# Editing a minibinder against the BclA C-terminal domain

The target is a BclA C-terminal domain-containing protein.

Target sequence: MTNSNVFNQSNGPLYTQLTNTFSTPGIESTPEGGAAAAGSNFALTTSNVSIGAGLNLLLQVANSVGSGRTLYVSRISGGTTAAATLIVYSGGTITGGTTPTPVNTLLGNANTSVMTTRQINGTLTGTSTILLSIPLTAGIYMLSLNGSIIVPPGQTLTISTGTGAQTAAINLSWWEF

Starting minibinder: SKEERERNIYERMQFYQYMFQLVQRLYQEEMRKFKEQGISDNSPPTQEQRQDFQRKKRRFEEKMRELQRELEEVQQ

Folding the sequences together gives this model.
Amino acid sequence: MTNSNVFNQSNGPLYTQLTNTFSTPGIESTPEGGAAAAGSNFALTTSNVSIGAGLNLLLQVANSVGSGRTLYVSRISGGTTAAATLIVYSGGTITGGTTPTPVNTLLGNANTSVMTTRQINGTLTGTSTILLSIPLTAGIYMLSLNGSIIVPPGQTLTISTGTGAQTAAINLSWWEF
Amino acid sequence: SKEERERNIYERMQFYQYMFQLVQRLYQEEMRKFKEQGISDNSPPTQEQRQDFQRKKRRFEEKMRELQRELEEVQQ
Repeated sequence: MTNSNVFNQSNGPLYTQLTNTFSTPGIESTPEGGAAAAGSNFALTTSNVSIGAGLNLLLQVANSVGSGRTLYVSRISGGTTAAATLIVYSGGTITGGTTPTPVNTLLGNANTSVMTTRQINGTLTGTSTILLSIPLTAGIYMLSLNGSIIVPPGQTLTISTGTGAQTAAINLSWWEF
Repeated sequence: SKEERERNIYERMQFYQYMFQLVQRLYQEEMRKFKEQGISDNSPPTQEQRQDFQRKKRRFEEKMRELQRELEEVQQ
């Protein structure tokens, strides 16, 4: 038996009413652009890294439990000096390495990312699930995701250029809400 | 210019409104999934989702009030 004595009330109309308060028809912006203007868009780079044979360049962003924000991936880009494989994982563990600092893409804005970051020239361990796997030729690469990969508190995103001796870079941009 | 400042404010308002629409839709979908799985309304996962939604709702409302004040100042 459902709880039939409890009225189901929707708060949907309130959201629609807020939409109409702008009174400015025809203004369009992308979520990434709006996020940047609001000081909520961030960029992270590994810089160029020389990768050893059998090793990976790995970049990881983790959203800690209790952070109060959700991460929406905007773009993954970079370059490789040899053929490689761009792999995007849910999860995984990086032991060691360094902690690159996300930068607010509204230059001069004081808002900082709440995400935990790590990069390594090494190996990914632990439990992970592949979200994307894309073969790359040597050169630049760019993957526009426009918020289609979402990392809520408690989840981790990891990016690899695959194994192989070479020089590579990974750049990740995202907004937080 | 006045027009450029107004456009910036509207762009930020559109971002927050878009994000809250998305957050509300995701919350409603997650609550539907919990109900289908027989997860109690008082369980920790359900309470965590409700608290997260309320926190984001408060943040959205605060930001919209700030932007409305900024808009009023620019339009004077």

All structures and outcomes here come from computational prediction, with no experimental confirmation.

## Y16Q

Problem: With the starting design as the reference, what does Y16Q do in the binder's first helix?

Solution: Predicted affinity falls sharply. Y16 rests against target A38 and F177, while the glutamine variant cannot be placed reliably. The aromatic ring probably provides packing that a slimmer, polar amide cannot.

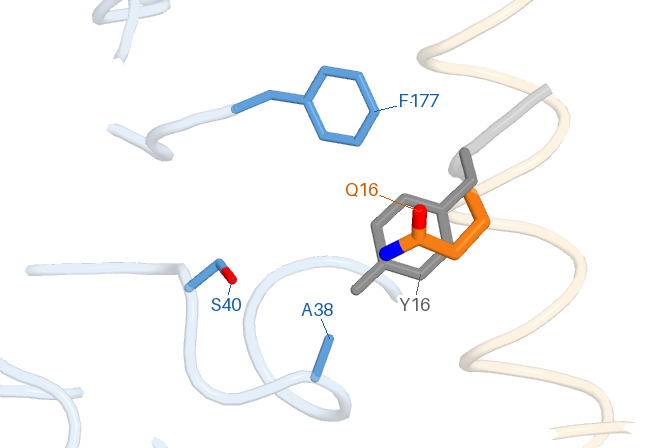
Y16Q near target A38, S40 and F177, with the old side chain gray, the new one orange and target residues blue. The close-ups each come from a single predicted structure, whose polar contacts are dashed; the text goes by what most predictions agree on, which may be fewer bonds.

## N8Q+Q17R

Problem: How does N8Q+Q17R, a pair of first-helix replacements, compare?

Solution: It ranks far worse. In the reference, N8 grazes target A37 and Q17 lies against target F22. Both side chains grow and one gains a charge, but the variant's placement is uncertain and neither can be singled out.

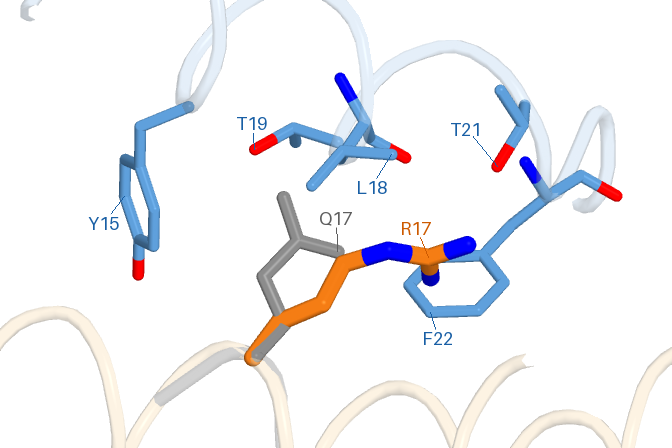
Q17R overlaid on the earlier pose, near target Y15, L18 and F22.

## K56Y

Problem: What happens with K56Y in the second helix?

Solution: The variant is predicted to bind much more weakly. K56 hydrogen-bonds to target T70, and no dependable pose emerges with tyrosine. A rigid ring may be unable to reproduce the reach of lysine's flexible amine.

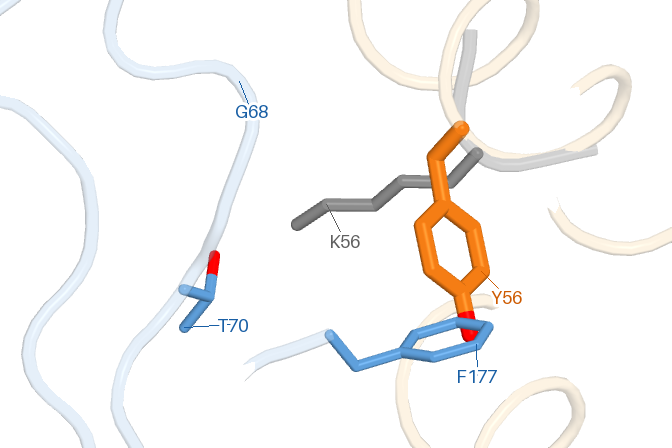
K56Y overlaid on the earlier pose, near target G68, T70 and F177.

## Y16E

Problem: How does an acidic side chain fare in Y16E?

Solution: It is far inferior by the score. As with glutamine, the ring that meets target A38 and F177 is gone and the pose becomes unreliable. Together, these variants suggest that this nonpolar patch favors a large hydrophobic partner.

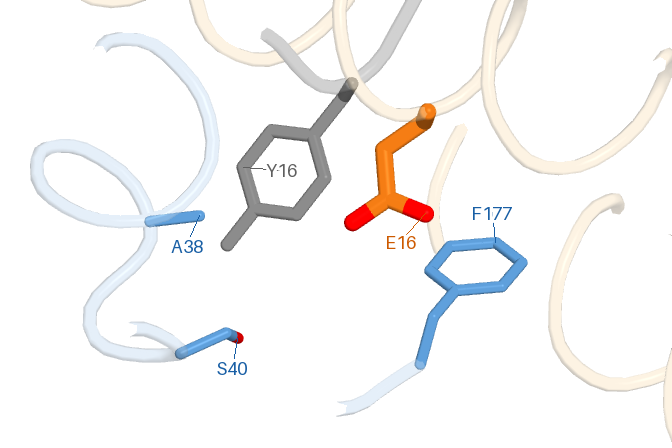
Y16E near target A38, S40 and F177.

## F15L+Q17S

Problem: What comes of shrinking two first-helix residues with F15L+Q17S?

Solution: Predicted affinity drops steeply. F15 spans target G34, A35, A38, S40 and W175, and Q17 touches target F22. The variant has no clear binding position. Lost packing is plausible, though either replacement could be responsible.

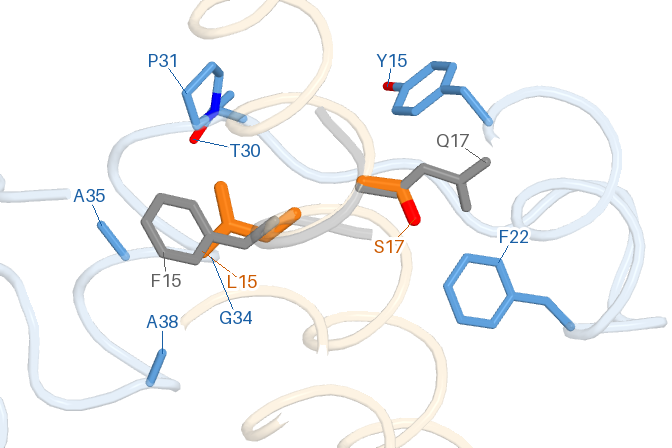
F15L+Q17S overlaid on the earlier pose, near target F22, G34, A35 and A38.

## R12K

Problem: Does R12K, which keeps a positive charge in the first helix, change the ranking?

Solution: The variant ranks worse. R12 lies along target A37 and A38, whereas lysine leaves the pose in doubt. Charge alone seems insufficient, and arginine's length and flat tip may matter.

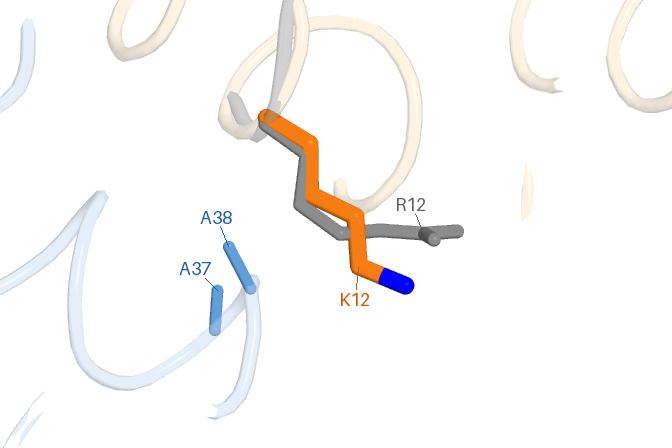
R12K overlaid on the earlier pose, near target A37 and A38.

## Q24P+Q68R

Problem: What does Q24P+Q68R do, with one replacement in each helix?

Solution: Predicted affinity is about unchanged, so the reference stays. P24 packs against target Y15, which Q24 only skims, and R68 brushes target L18 where Q68 has no lasting contact. The binder shifts and its Q14 stops packing against target I27, so gains and losses may cancel.

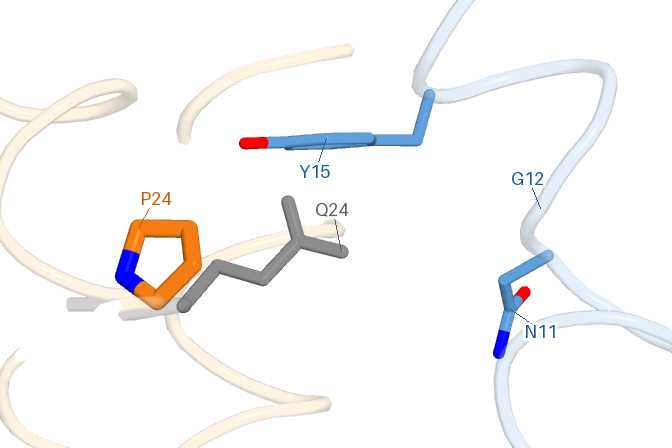
Q24P near target N11, G12 and Y15.

## R12A

Problem: What follows from trimming a side chain to a methyl group with R12A?

Solution: Weaker binding is predicted, and the pose is uncertain. Alanine presumably lacks the reach to cover target A37 and A38 as arginine does.

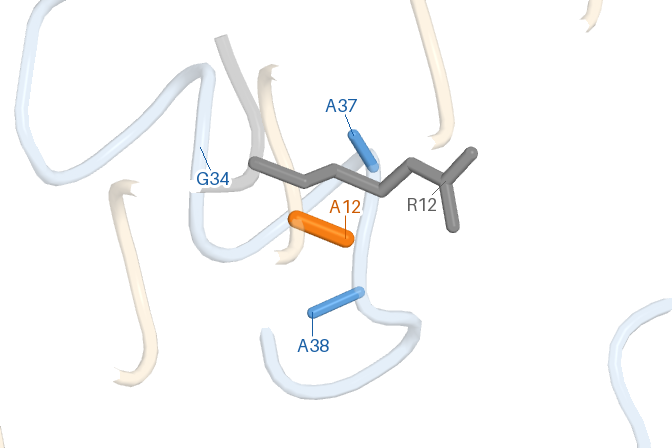
R12A near target G34, A37 and A38.

## R12E

Problem: How does the charge reversal R12E compare?

Solution: This variant is inferior by the score and has no trustworthy pose. Positive, neutral and negative substitutes all fall short, suggesting that arginine's shape against target A37 and A38 matters beyond its charge.

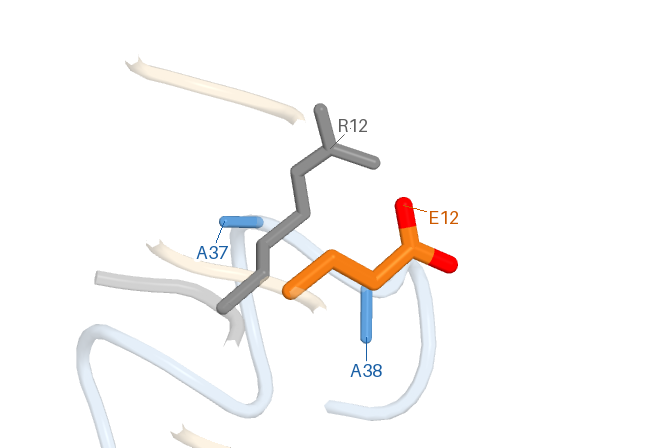
R12E near target A37 and A38.

## E11M

Problem: What is the effect of E11M in the first helix?

Solution: Predicted affinity rises, and the variant becomes the reference. E11 sits against target S29, while M11 meets target A37 in a shifted pose. Binder Q14 gives up packing on target I27 and gains a hydrogen bond to target S29. A flexible, nonpolar chain probably suits this alanine-rich surface better than a carboxylate.

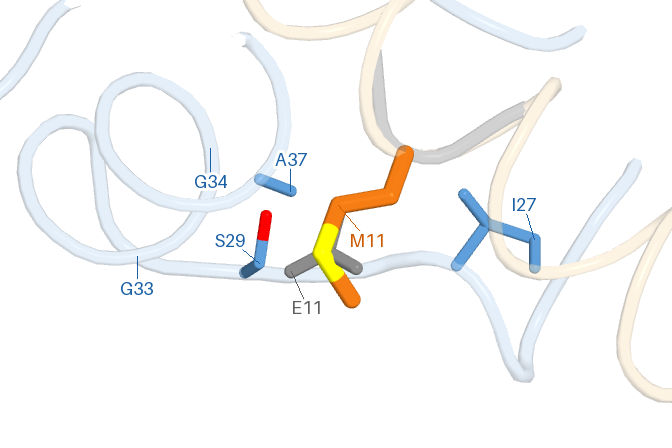
E11M with the old binder overlaid on the new pose, near target I27, S29 and A37.

## F60A

Problem: How does F60A, in the second helix, affect the E11M reference?

Solution: The variant is predicted to bind much more tightly and takes over as the reference. F60 contacts target F7 in the outgoing reference, while A60 meets target L18 as the binder repositions. Binder F20 now packs against L18 too, binder Q21 hydrogen-bonds to its backbone, and binder K57 reaches target Y15. The bulky ring may have been obstructing this arrangement.

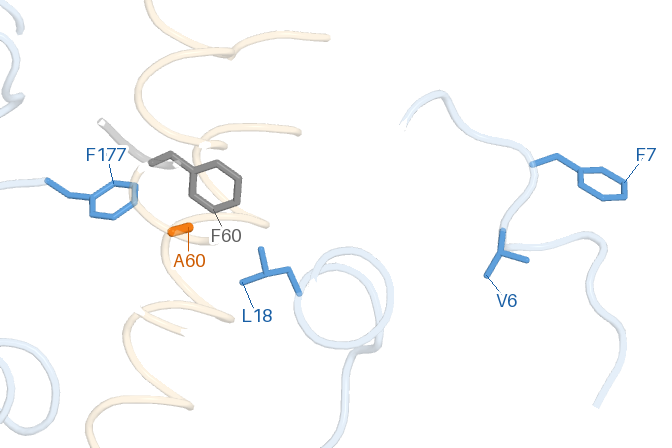
F60A near target V6, F7, L18 and F177.

## L26M

Problem: What does L26M do in the first helix?

Solution: It ranks about level and is not kept. Methionine packs against target I150, which leucine scarcely reaches, but binder M64 loses contact with target Q17. The longer chain brings no clear net benefit.

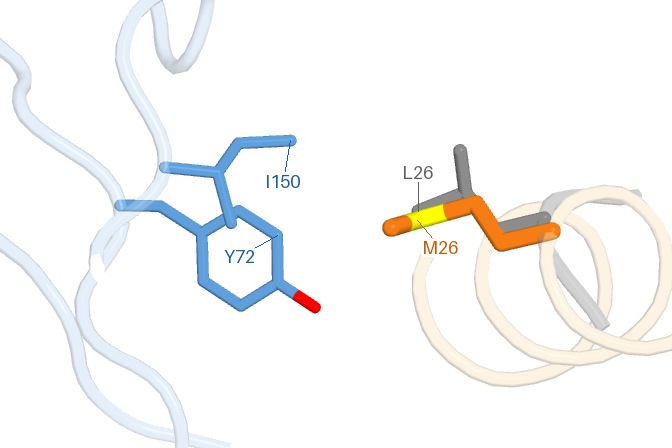
L26M near target Y72 and I150.

## F20Y

Problem: How does adding a hydroxyl with F20Y play out in the first helix?

Solution: Predicted affinity holds roughly steady, and the reference remains. F20 contacts target Y15, L18 and T19, while Y20 meets target V6 in a shifted pose. Binder Q24 loses a hydrogen bond to target Y15, K57 leaves that residue, and A60 leaves target L18. The contacts do not explain why these losses cost so little.

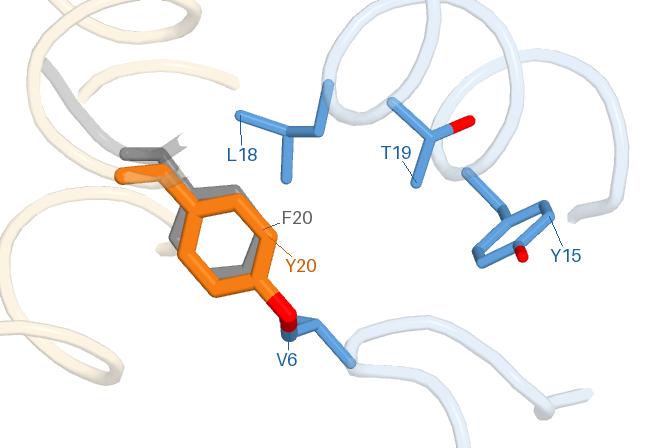
F20Y near target V6, Y15, L18 and T19.

## R7Q+A60F

Problem: What happens when R7Q+A60F changes both helices?

Solution: The variant ranks far worse. Q7 keeps R7's contact with target I27 and adds T24. Unlike A60, F60 misses target L18 and only brushes F177. As the binder moves, its M11 leaves target S29 and its F20 leaves target Y15 and L18. Given the F60A result, the restored ring is the likely cause, though R7Q may contribute.

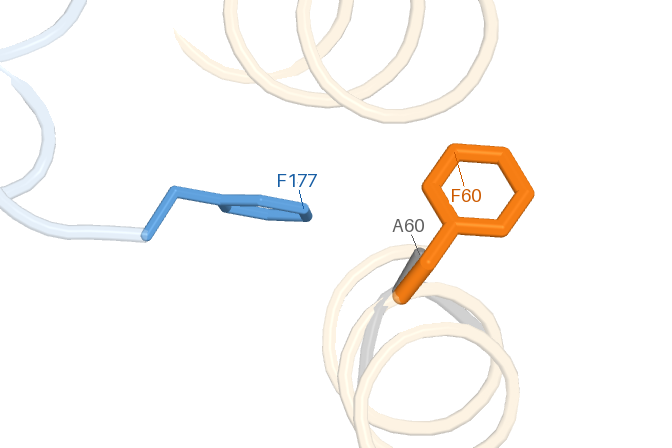
A60F with the old binder overlaid on the new pose, near target F177.

## F20Y+T46S

Problem: How does F20Y+T46S, which adds a second-helix replacement to the tyrosine, compare?

Solution: It is on a par with the reference and is set aside. Y20 again trades target Y15, L18 and T19 for V6, now also hydrogen-bonding to target N3. The pose shifts, with the same losses as for F20Y alone. Neither T46 nor S46 makes steady target contact, and serine appears neutral here.

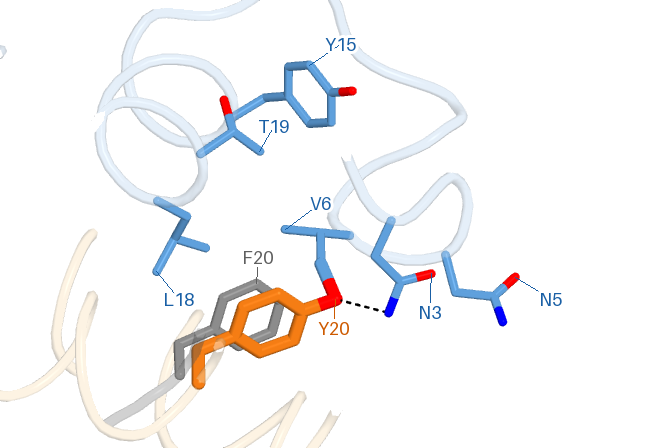
F20Y near target N3, V6, Y15 and L18.

## E30A

Problem: What does removing a first-helix charge with E30A do?

Solution: Predicted affinity barely moves, so E30 stays. Neither side chain consistently touches the target, which may explain the tolerance. Binder Q17 loses target L18 and binder M64 loses target Q17, at little apparent cost.

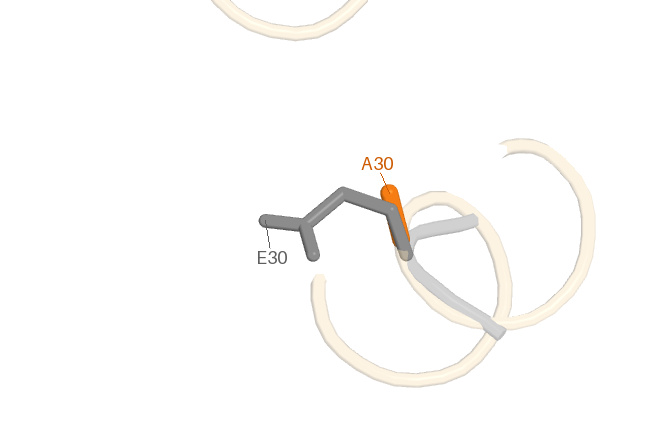
E30A, with no target residue close enough to draw.

## F15L

Problem: How does F15L perform alone in the current reference?

Solution: Predicted affinity falls. Leucine keeps target G34 and A35 and adds P31, but gives up A38, S40 and W175. Binder Y16, K57 and A60 also lose packing, although binder R59 gains a hydrogen bond to the backbone of target F177. Phenylalanine's broad ring probably covers this patch better.

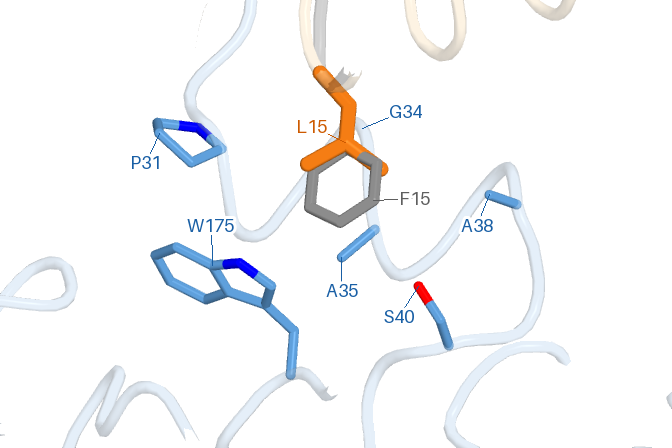
F15L with the old binder overlaid on the new pose, near target P31, G34, A35, A38 and W175.

## L22T+T46S

Problem: What results from L22T+T46S, which puts a smaller residue in each helix?

Solution: The variant is superior by the score and becomes the reference. T22 only grazes target Y72, where L22 packs, and position 46 still has no steady contact. Binder L26 settles against target I150, while M11 leaves target A37 and binder Q21 and Q24 lose hydrogen bonds. The earlier neutrality of T46S points toward L22T, but it is not tested alone, and the contacts offer no clear explanation.

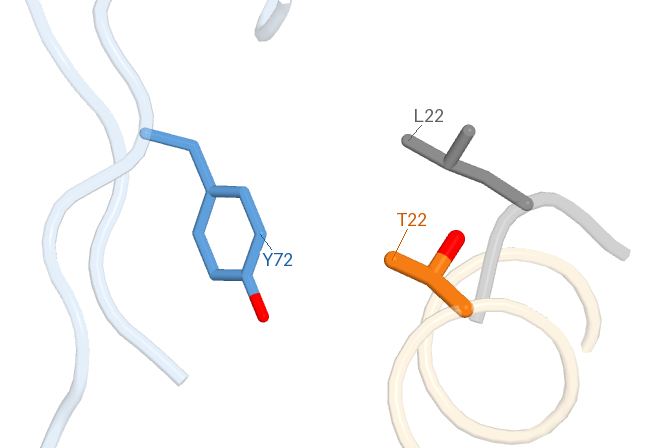
L22T near target Y72.

## The final design

The best design carries E11M+L22T+T46S+F60A. It ranks far better than the start and has a confidently predicted interface.

Final sequence: SKEERERNIYMRMQFYQYMFQTVQRLYQEEMRKFKEQGISDNSPPSQEQRQDFQRKKRRAEEKMRELQRELEEVQQ

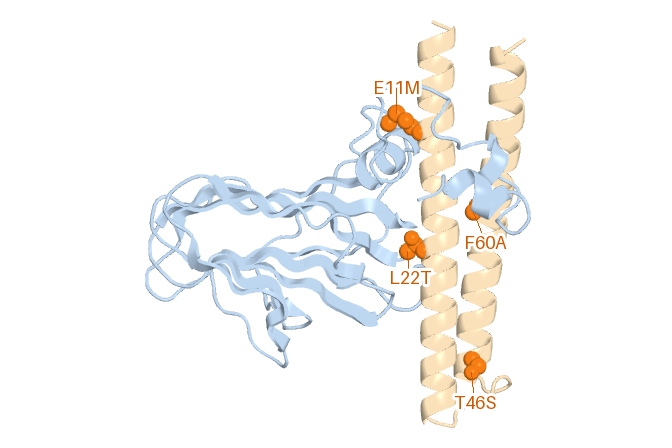
The final complex, with the target pale blue, the binder pale orange and side chains that differ from the start as orange spheres.

## What this target wants

The predictions favor a hydrophobic core on the first helix. Binder F15 covers target G34, A35, A38, S40 and W175, and binder Y16 covers A38 and F177, with aromatic rings preferred at both positions. Binder Y18, M19, V23 and L26 extend the packing across target P31, Y72, W175, F177 and I150.

Around that core, the model prefers arginine at binder position 12, against target A37 and A38, and methionine over glutamate at 11, beside target S29 and G33. Binder Q14 supplies a hydrogen bond to S29. On the second helix, K56 hydrogen-bonds to target T70 and the F177 backbone, while R59 packs against F177.

Smaller side chains are favored at binder position 60 and, less certainly, at 22. The predictions argue against phenylalanine at 60, leucine at 15, glutamine or glutamate at 16, tyrosine at 56, and lysine, alanine or glutamate at 12.